Engineer: The target is a class IV aminotransferase from Mesangiospermae.

Target sequence: MSNCRFLYHNGVVLEAPPVATFLQSLPGAYTTTRTIDSGTSFLFWERHMKRLSSSIRILLDSKPELLFSSGSSSRFWLNQMAHESSVYDLVNGSMSKAMSSVVVKERGRLCGEELAVTVLVNGNAEKLSRLGDEKVVDCLDVWLHIGGYSLGVGEKAASLALVGSGRDVANAKYSDWVRLRTPLEKFRPPSTTELLLSNDGDHLLEGCVTNFFVVCRKKSSSGSLYGESLREFEVQTAPVTDGVLPGVIREIVIEVCLSKGIPYRERAPSWSERELWEEAFITSSLRIVQHVGTIKVPVGSLEALACTKPEEIEWKEKRFEEGPGMITKLIQKAITERGIEEGFPLKDLYD

Starting minibinder: MSLMRLFFAGERAVERGDPRAAQRAFQALFDRIERRIDRMERRGEDSAERREFIEFLRELFEVLEDEFLPHFSGEQQARLRRLRRRVQ

In silico complex, binder last:
């Protein structure tokens, strides 16, 4: 217990379980980020608040039971009730109180460490039952999970395996997915670090907790007189409309590709075109960009997986270089620079 | 052989901890880059293809400097600086 891990809710500070256990215990929309610069700024905080607000709105519109603890139905749809500014103020208010507590003082003793922060917003069922004239935001609770985060441990290549279908309400980030993805674990091959999702076994959507990208060499690219151009490559990722999360880092990767003139296409990478894949990487809030070393796809259909003993599954495999390629490195560098530019100083919470 | 394949050769040598192999692989990369820059300068024409190649080299040089500089010999470090100046 040398590293402080705590859960904050409504003025109460508790010892926290591991974040996965916490997320399994409550319904809600959530987001995770970390601090940078020796704990002085939040990484992409405002983008995270925008995505969190979007997740809340999506859940209210389509699956409010994922935001509320019980039988809440499509009671009074208030799309405007989960405005970004209302969610932003609610979360910043709670975080300000949490960071003013004993935890901030104890963090000084851990000098140089970063914090991982998970924000979960859910509905208060008692307040919702009295919702007459009240805004939905007045019926929301904020839960903050805060713990230590160690930099520099995520440089190994990811190993991916396609194991299942895309998520329900995939364009929102909600805590019940932790429970819902648990059955997929029985299909995880040895040494696999992330599980991939697809609805047809060919078009790869996303990982269970990551977005997925490939760097393709275009089929018709031919040697120019000089032989190389960034325009010979195409970065591909599934569009949100195919059923993937609009991840914060995914958004920034797209922006980097546009600014550097790297061709980009929102299209689910097709396994049948894997001979064109030069590099692959996954994105997430804490690891940012992680290169992919291997991808395994079952020989049979995804439907047949449910009827196959895990040890009997036959896998096709695509291997990449063990280290990240030039395009992946270029993207990693650009996102690091963007994260410094967009840092949200923790001191601004105390105003 | 493409510059990207030569880049991966250097990276593999670094990852397996073989400094001499890394220096040899990056030397091959620098040799190929220099030959292509020499060709570009001999033509002397301003074209979209030339500008795109210069853009590619600038990005490649950034990655090499940021990620691999400690793995270059002193002569290779100086060579990288010279090559970068040629495409400024």
């Amino acid at each position: 217990m040398s590293n402080c891990r705590f859960l904050y809710h409504n003025g109460v500070v508790l010892e926290a379980p591991p974040v996965a256990t916490f997320l399994q215990s409550l319904p809600g929309a959530y987001t995770t980020t970390r601090t940078i610069d020796s704990g002085t700024s939040f990484l992409f905080w405002e983008r995270h608040m925008k995505r969190l607000s979007s997740s809340i709105r999506i859940l209210l519109d389509s699956k409010p039971e994922l935001l509320f603890s019980s039988g809440s139905s499509s009671r009074f749809w208030l799309n405007q009730m989960a405005h970004e500014s209302s969610v932003y103020d609610l979360v910043n208010g709670s975080m300000s109180k949490a960071m003013s507590s004993v935890v901030v003082k104890e963090r000084g003793r851990l000098c140089g460490e970063e914090l991982a922060v998970t924000v979960l917003v859910n509905g208060n069922a008692e307040k919702l039952s009295r919702l007459g004239d009240e805004k939905v935001v007045d019926c929301l609770d904020v839960w903050l999970h805060i713990g230590g985060y160690s930099l520099g441990v995520g440089e190994k290549a990811a190993s991916l395996a396609l194991v299942g279908s895309g998520r329900d309400v995939a364009n929102a980030k909600y805590s019940d997915w932790v429970r819902l993805r648990t059955p997929l674990e029985k299909f995880r091959p040895p040494s696999t670090t992330e599980l991939l999702l697809s609805n047809d076994g060919d078009h790869l959507l996303e990982g269970c907790v990551t977005n997925f990208f490939v760097v393709c060499r275009k089929k018709s690219s031919s040697g120019s007189l000089y032989g190389e151009s960034l325009r010979e490559f195409e970065v591909q990722t599934a569009p949100v409309t195919d059923g993937v999360l609009p991840g914060v880092i995914r958004e920034i990767v797209i922006e980097v590709c546009l600014s550097k003139g790297i061709p980009y296409r929102e299209r689910a990478p097709s396994w049948s075109e894997r001979e064109l894949w030069e590099e692959a990487f996954i994105t997430s809030s804490l690891r940012i960009v992680q290169h992919v070393g291997t991808i395994k796809v079952p020989v049979g259909s995804l439907e047949a997986l449910a009827c196959t003993k895990p040890e009997e599954i036959e896998w096709k495999e695509k291997r990449f270089e063990e280290g990240p390629g030039m395009i992946t490195k270029l993207i990693q560098k650009a996102i690091t620079e963007r994260g410094i530019e967009e840092g949200f100083p923790l001191k601004d919470l105390y105003d | 052989m493409s510059l990207m394949r030569l880049f991966f050769a250097g990276e593999r040598a670094v990852e397996r901890g073989d400094p001499r192999a890394a220096q040899r692989a990056f030397q091959a990369l620098f040799d190929r880059i220099e030959r292509r820059i020499d060709r570009m300068e001999r033509r002397g024409e301003d074209s979209a293809e030339r500008r795109e190649f210069i853009e590619f080299l600038r990005e490649l040089f950034e990655v090499l400097e940021d990620e691999f500089l400690p793995h270059f010999s002193g002569e290779q470090q100086a060579r990288l600086r010279r090559l970068r100046r040629r495409v400024q």

Analyst: Every structure and outcome here is a computed prediction, with no assay behind it.

Engineer: The first candidate changes the binder with F7->V and F56->L. F7 rests against target G325 and M326, and F56 against target E228, S229, L230 and M326. Would it bind better or worse?

Analyst: Much worse, in the prediction, and it has no reliable placement. Shrinking both aromatics may leave gaps around target M326. The starting design stays as the reference.

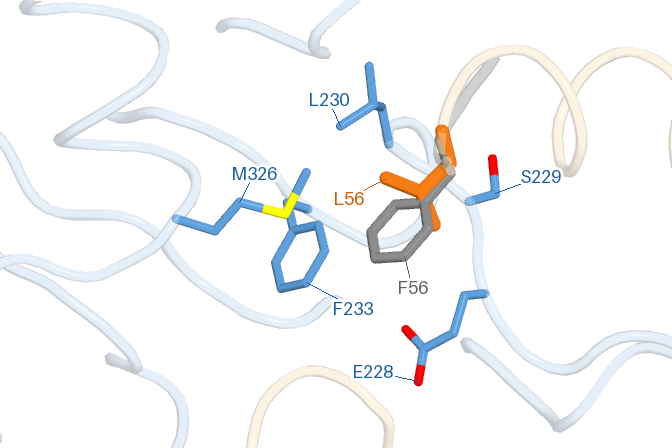
F56->L near target L230 and M326, with the old side chain gray, the new one orange and target residues blue. Throughout, dashed lines are the polar contacts of just the one model drawn; the text follows the consensus of the predictions, so the two can differ.

Engineer: Binder E55 forms a salt bridge with target R231, and V63 touches target K329 and L330. Is complex formation favoured or disfavoured by E55->Q with V63->T?

Analyst: Disfavoured, as modelled, with the pose uncertain. Glutamine removes a charge and threonine puts a hydroxyl beside a leucine, so either could be responsible.

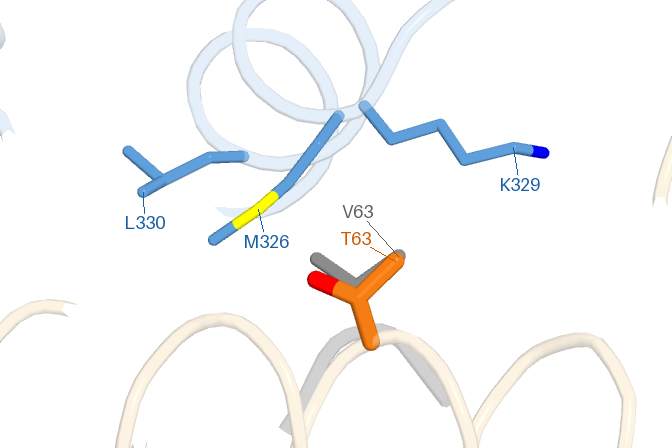
V63->T with target M326, K329 and L330.

Engineer: Binder M4, early in the first helix, lies against target M326. What's your best estimate of whether M4->P strengthens, weakens or preserves binding?

Analyst: Weakens, by this estimate. No dependable pose emerges, but in this setting proline may be too short to replace methionine's contact.

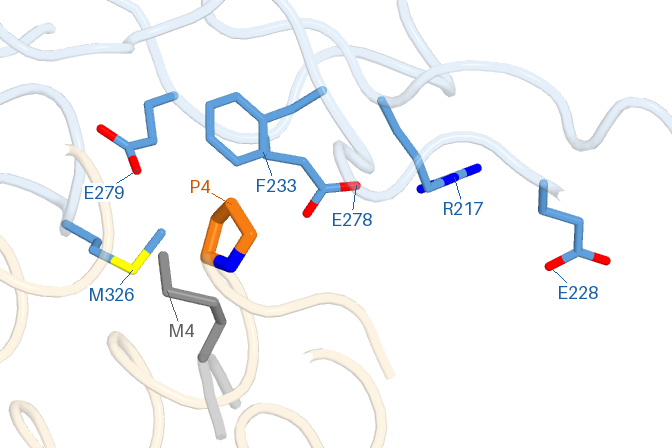
M4->P with target F233, E278 and M326.

Engineer: Would the binder do better or worse with just F7->H, at the ring that meets target G325 and M326?

Analyst: Worse, the prediction says, and its position is unresolved. Histidine is smaller and more polar, and plausibly covers that patch less well in this design.

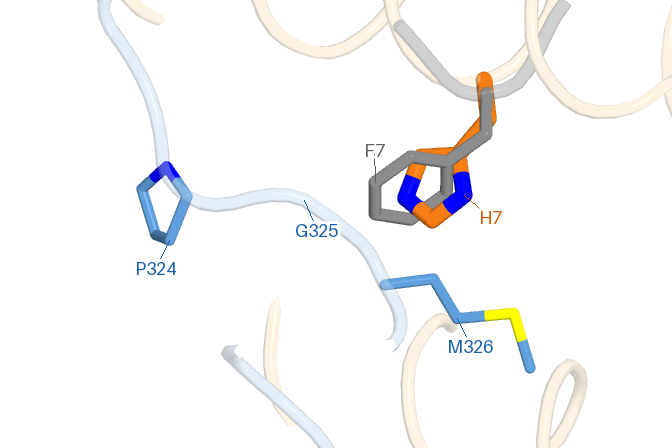
F7->H beside target P324, G325 and M326.

Engineer: Do M4->A and F7->H together favour or disfavour the complex? Both original binder residues touch target M326.

Analyst: They are predicted to disfavour it strongly, with no settled arrangement. The drop exceeds that for F7->H alone, suggesting that alanine gives up useful nonpolar contact.

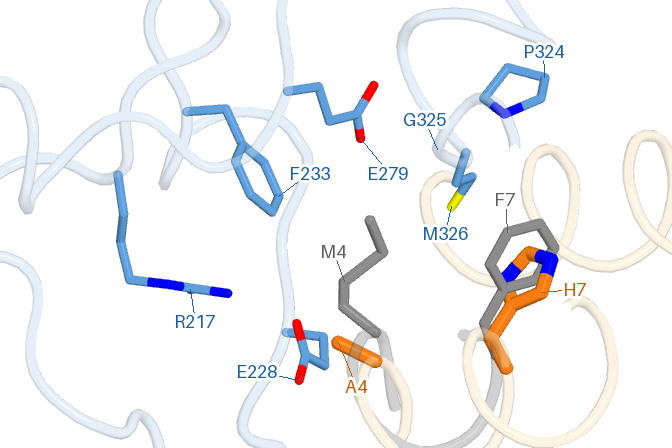
M4->A and F7->H around target F233, G325 and M326.

Engineer: Take M4->K, P19->R and E49->A. Binder M4 touches target M326, and P19 has no consistent partner. E49 lies along target S224 to Y226, hydrogen bonding to S224 and the L225 backbone. What is your estimate?

Analyst: Predicted binding weakens sharply, and the docking is unclear. Charge beside target M326 or the lost hydrogen bonds could explain it, but I can't separate the three changes.

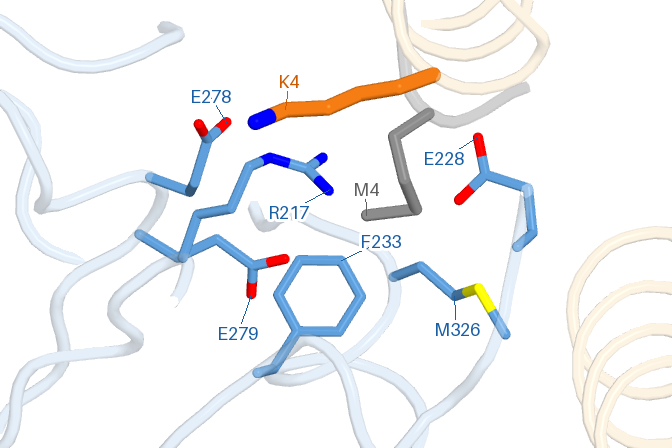
M4->K near target R217, F233 and M326.

Engineer: Binder E49 hydrogen bonds to target S224 and the L225 backbone. Would the design bind more or less tightly after E49->M alone?

Analyst: Far less tightly, as computed, without a trustworthy pose. Methionine has the length but makes a poor hydrogen bond partner, so the polar tip probably matters.

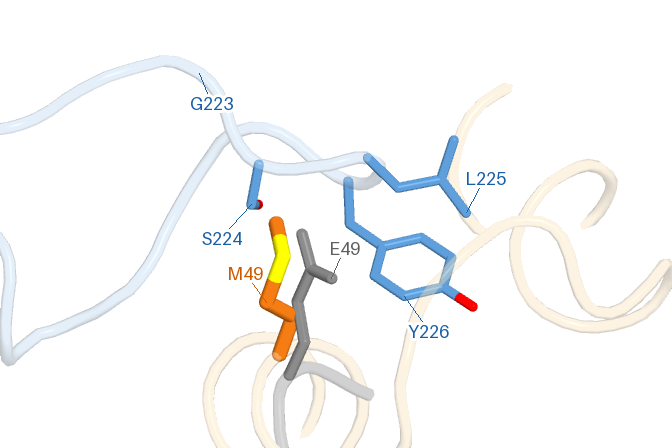
E49->M beside target S224, L225 and Y226.

Engineer: Binder E52 hydrogen bonds to target S229 and pairs with R231, on the loop that E49 also holds. Is the complex favoured or disfavoured by E49->A with E52->Q?

Analyst: Disfavoured in the model, which can't place the binder with confidence. Alanine loses the side-chain hydrogen bonds and glutamine cannot form the salt bridge, which likely loosens the grip on that loop.

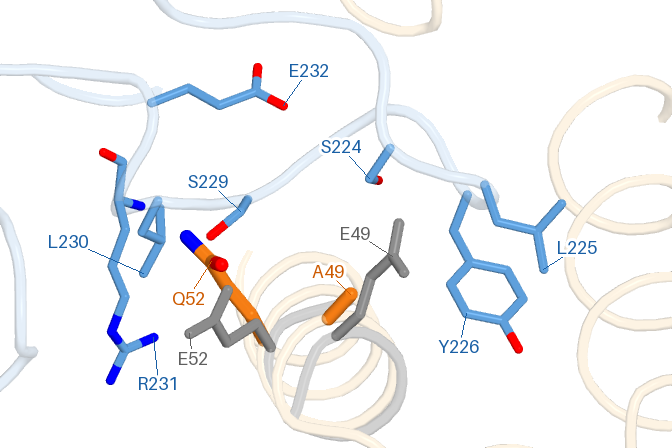
E49->A and E52->Q with target S224, L225, S229 and R231.

Engineer: How do you rate F7->L, F53->M and D66->G? Binder F7 meets target G325 and M326, F53 meets Y226 and E228, and D66 forms a salt bridge with K333.

Analyst: I expect much weaker binding, and the geometry is undetermined. Two rings and a charge pair go at once, and glycine tends to destabilise helices, so several causes are possible.

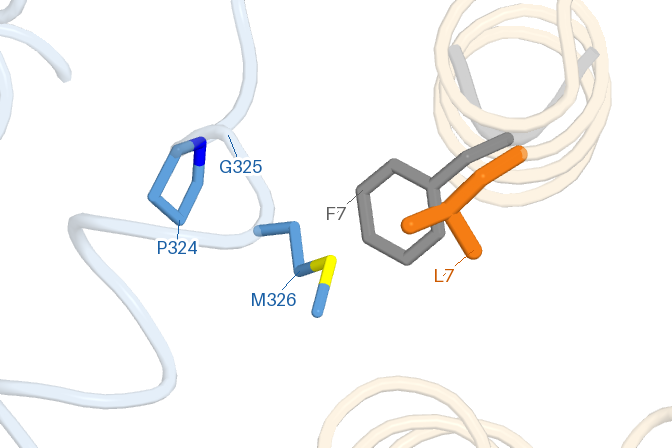
F7->L with target P324, G325 and M326.

Engineer: Binder E15 sits close to target E322, another negative charge. Would binding be better or worse after E15->K?

Analyst: Better, by prediction. K15 settles against target E322 and G323, while binder F53 loses contact with target E228. No salt bridge appears, so relief of repulsion is the likely benefit. This candidate becomes the reference.

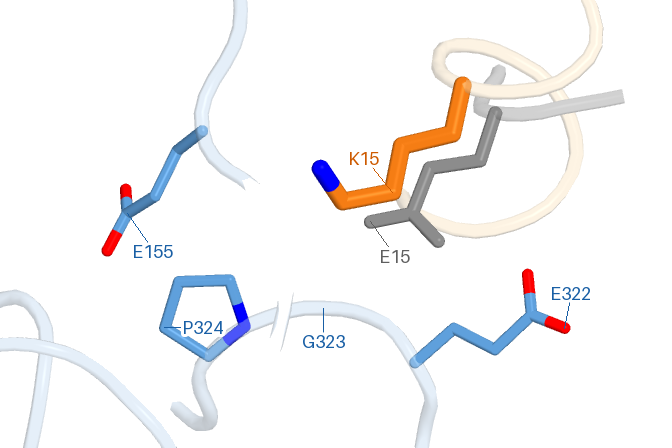
E15->K near target E155, E322 and G323.

Engineer: On that reference, do F7->M, K15->Y and F53->N favour or disfavour the complex? Binder F7 touches target G325 and M326, K15 touches E322 and G323, and F53 touches Y226.

Analyst: They heavily disfavour it in the calculation, leaving no clear binding mode. Losing both phenylalanines may strip nonpolar contact, and tyrosine removes a positive charge near an acidic loop.

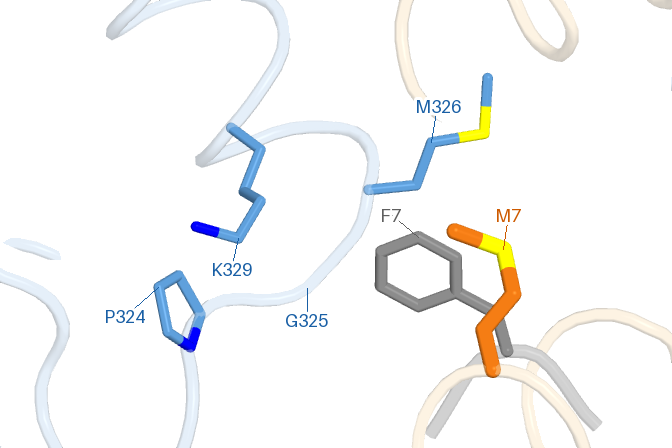
F7->M beside target G325, M326 and K329.

Engineer: What's your estimate for E11->D, E55->M and F56->Y? Binder E11 contacts target G323 and P324. E55 touches L230 and pairs with R231, while F56 covers E228 to L230 and M326.

Analyst: A large predicted weakening, with the placement in doubt. Aspartate shortens the reach, methionine gives up a salt bridge, and tyrosine's hydroxyl may fit poorly among nonpolar groups. None is tested separately.

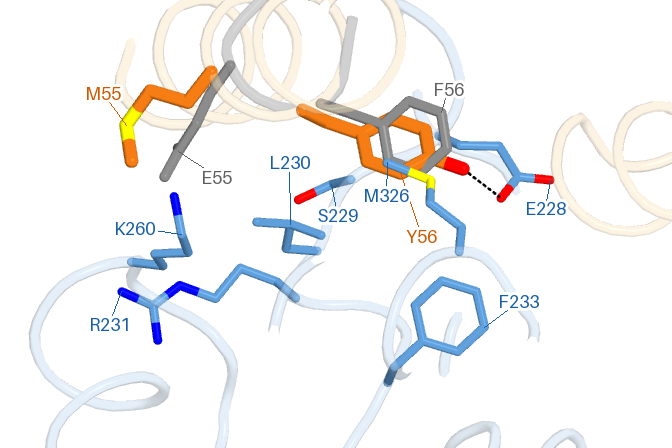
F56->Y and E55->M with target L230, R231 and M326.

Engineer: Would M40->F, R43->M and F68->V bind better or worse? Binder M40 leans on target Y226, R43 on L225 and Y226, and F68 on K329.

Analyst: Much worse, according to the model, which finds no convincing pose. Reshaping both neighbours of target Y226 might spoil the fit, though shrinking F68 could also disturb the binder's own core.

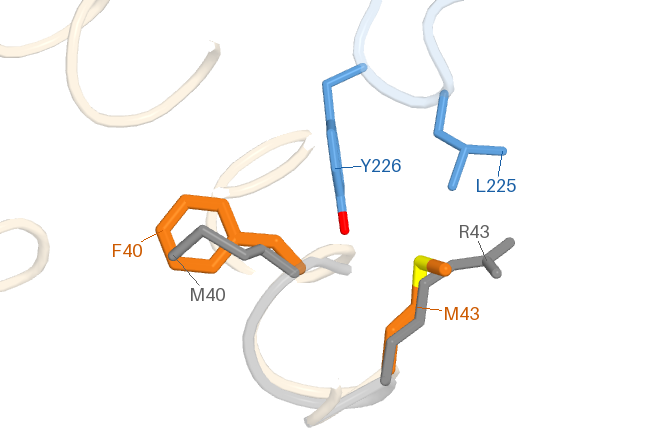
R43->M and M40->F beside target L225 and Y226.

Engineer: Is the complex favoured or disfavoured by R5->K, E11->M and V63->L? Binder R5 has no regular partner, E11 touches target G323 and P324, and V63 touches K329 and L330.

Analyst: Strongly favoured, as predicted. M11 keeps those contacts and adds target K329, L63 extends to K333, and K5 just grazes E321. Binder M4 gains target F233, and F8 gains E279. K15 trades E322 for a hydrogen bond to the E155 backbone, and binder E67 stops resting on K329.

Nonpolar side chains can lie along the carbon stems of the target's lysines, which may explain the gain, though no single change is isolated. All three enter the reference.

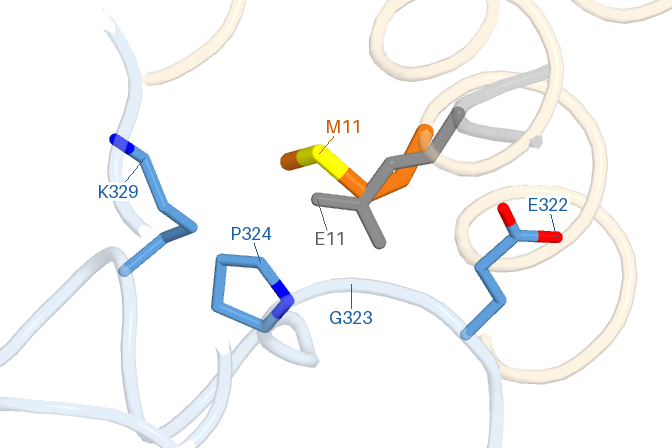
E11->M with target G323, P324 and K329.

Engineer: Could you estimate the effect of L3->K, F7->H and L63->V? Binder L3 touches target E228 and makes a backbone hydrogen bond to it. F7 now meets G325, M326 and K329, and L63 spans K329, L330 and K333.

Analyst: Modelled binding weakens greatly, and the orientation is uncertain. Shorter or more polar replacements may thin the contact along the target helix, but the blame can't be divided.

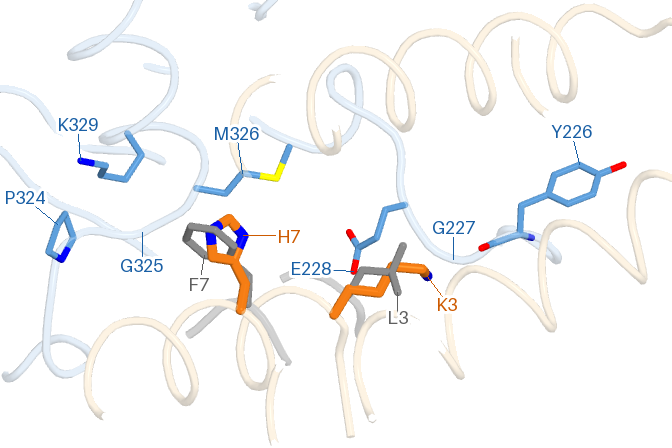
F7->H and L3->K near target E228, M326 and K329.

Engineer: Binder R12 pairs with target E321 and touches E322, and E55 pairs with R231. D66 pairs with K333 but sits near the acidic E337. Better or worse after R12->H, E55->V and D66->N?

Analyst: Far worse, in the prediction. H12 hydrogen bonds to target E321 and the E322 backbone, V55 only brushes L230 and K260, and N66 still touches K333. Binder E62 gains K333 and L63 gains M326, but M11 loses K329, K15 loses E155 and E67 loses K333. The changed residues all give up their salt bridges, and neutral contacts apparently don't compensate. The reference stands.

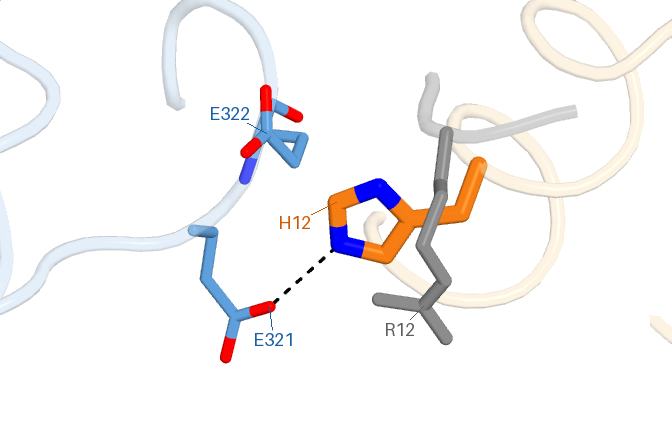
R12->H beside target E321 and E322.

Engineer: Do M4->P and F7->H together favour or disfavour the complex? In the reference, binder M4 touches target F233 and M326, and F7 touches G325, M326 and K329.

Analyst: They favour it, as computed, and the binder shifts position. P4 meets target E278 and M326, while H7 retains only M326. Binder S2 hydrogen bonds to E278. L3 moves its backbone hydrogen bond from E228 to E232 and gains M326, while M11 loses G323.

Each change alone hurt the starting design in the predictions. Proline is often tolerated in a helix's first turn, and these residues may suit the shifted pose. I can't tell whether that depends on their pairing, the earlier changes or both. This becomes the reference.

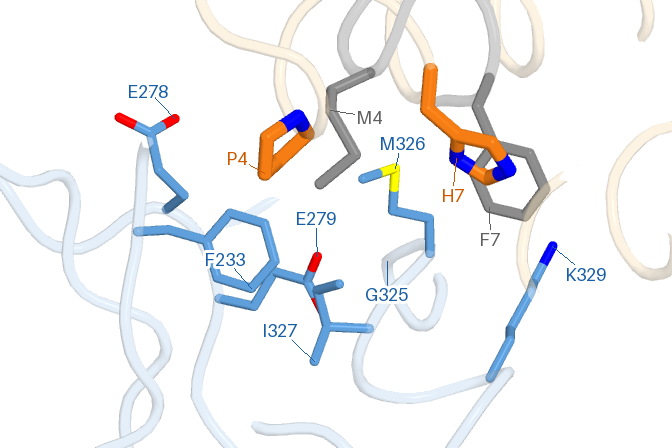
M4->P and F7->H with target F233, E278 and M326.

Engineer: Which design comes out best overall?

Analyst: That one, carrying M4->P, R5->K, F7->H, E11->M, E15->K and V63->L. It is predicted to bind far better than the start, with a confidently modelled interface.

Final sequence: MSLPKLHFAGMRAVKRGDPRAAQRAFQALFDRIERRIDRMERRGEDSAERREFIEFLRELFELLEDEFLPHFSGEQQARLRRLRRRVQ

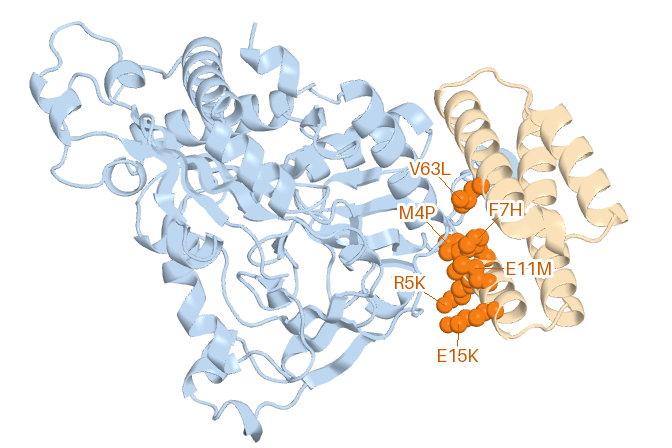
The whole final complex, with the target pale blue, the binder pale orange and side chains that differ from the start as orange spheres.

Engineer: What does this target want from a binder?

Analyst: The predictions favour nonpolar cover around target M326 and L330, supplied in the final pose by binder L3, P4, F56, L60 and L63. Binder F8 covers target P324 and G325, and M40 and F53 cover L230.

Around that centre they favour complementary charges. Binder E52, E59, D66 and E67 pair with target R231, K260, K333 and K329 respectively. Binder K5 pairs with target E278, R12 with E321, R32 and R36 with E232, and R39 with E228. Position 49 appears to need a polar tip, as glutamate provides for target S229 and the L230 backbone. Lysine beats glutamate at 15, and methionine at 11 arrives in a favourable group, although neither keeps a steady contact in the final pose.

They argue against an acid facing target E322, a nonpolar residue at 49, and removing several salt bridges or aromatic rings together. Positions 4 and 7 depend on context, with proline and histidine favoured only as a pair on the improved binder.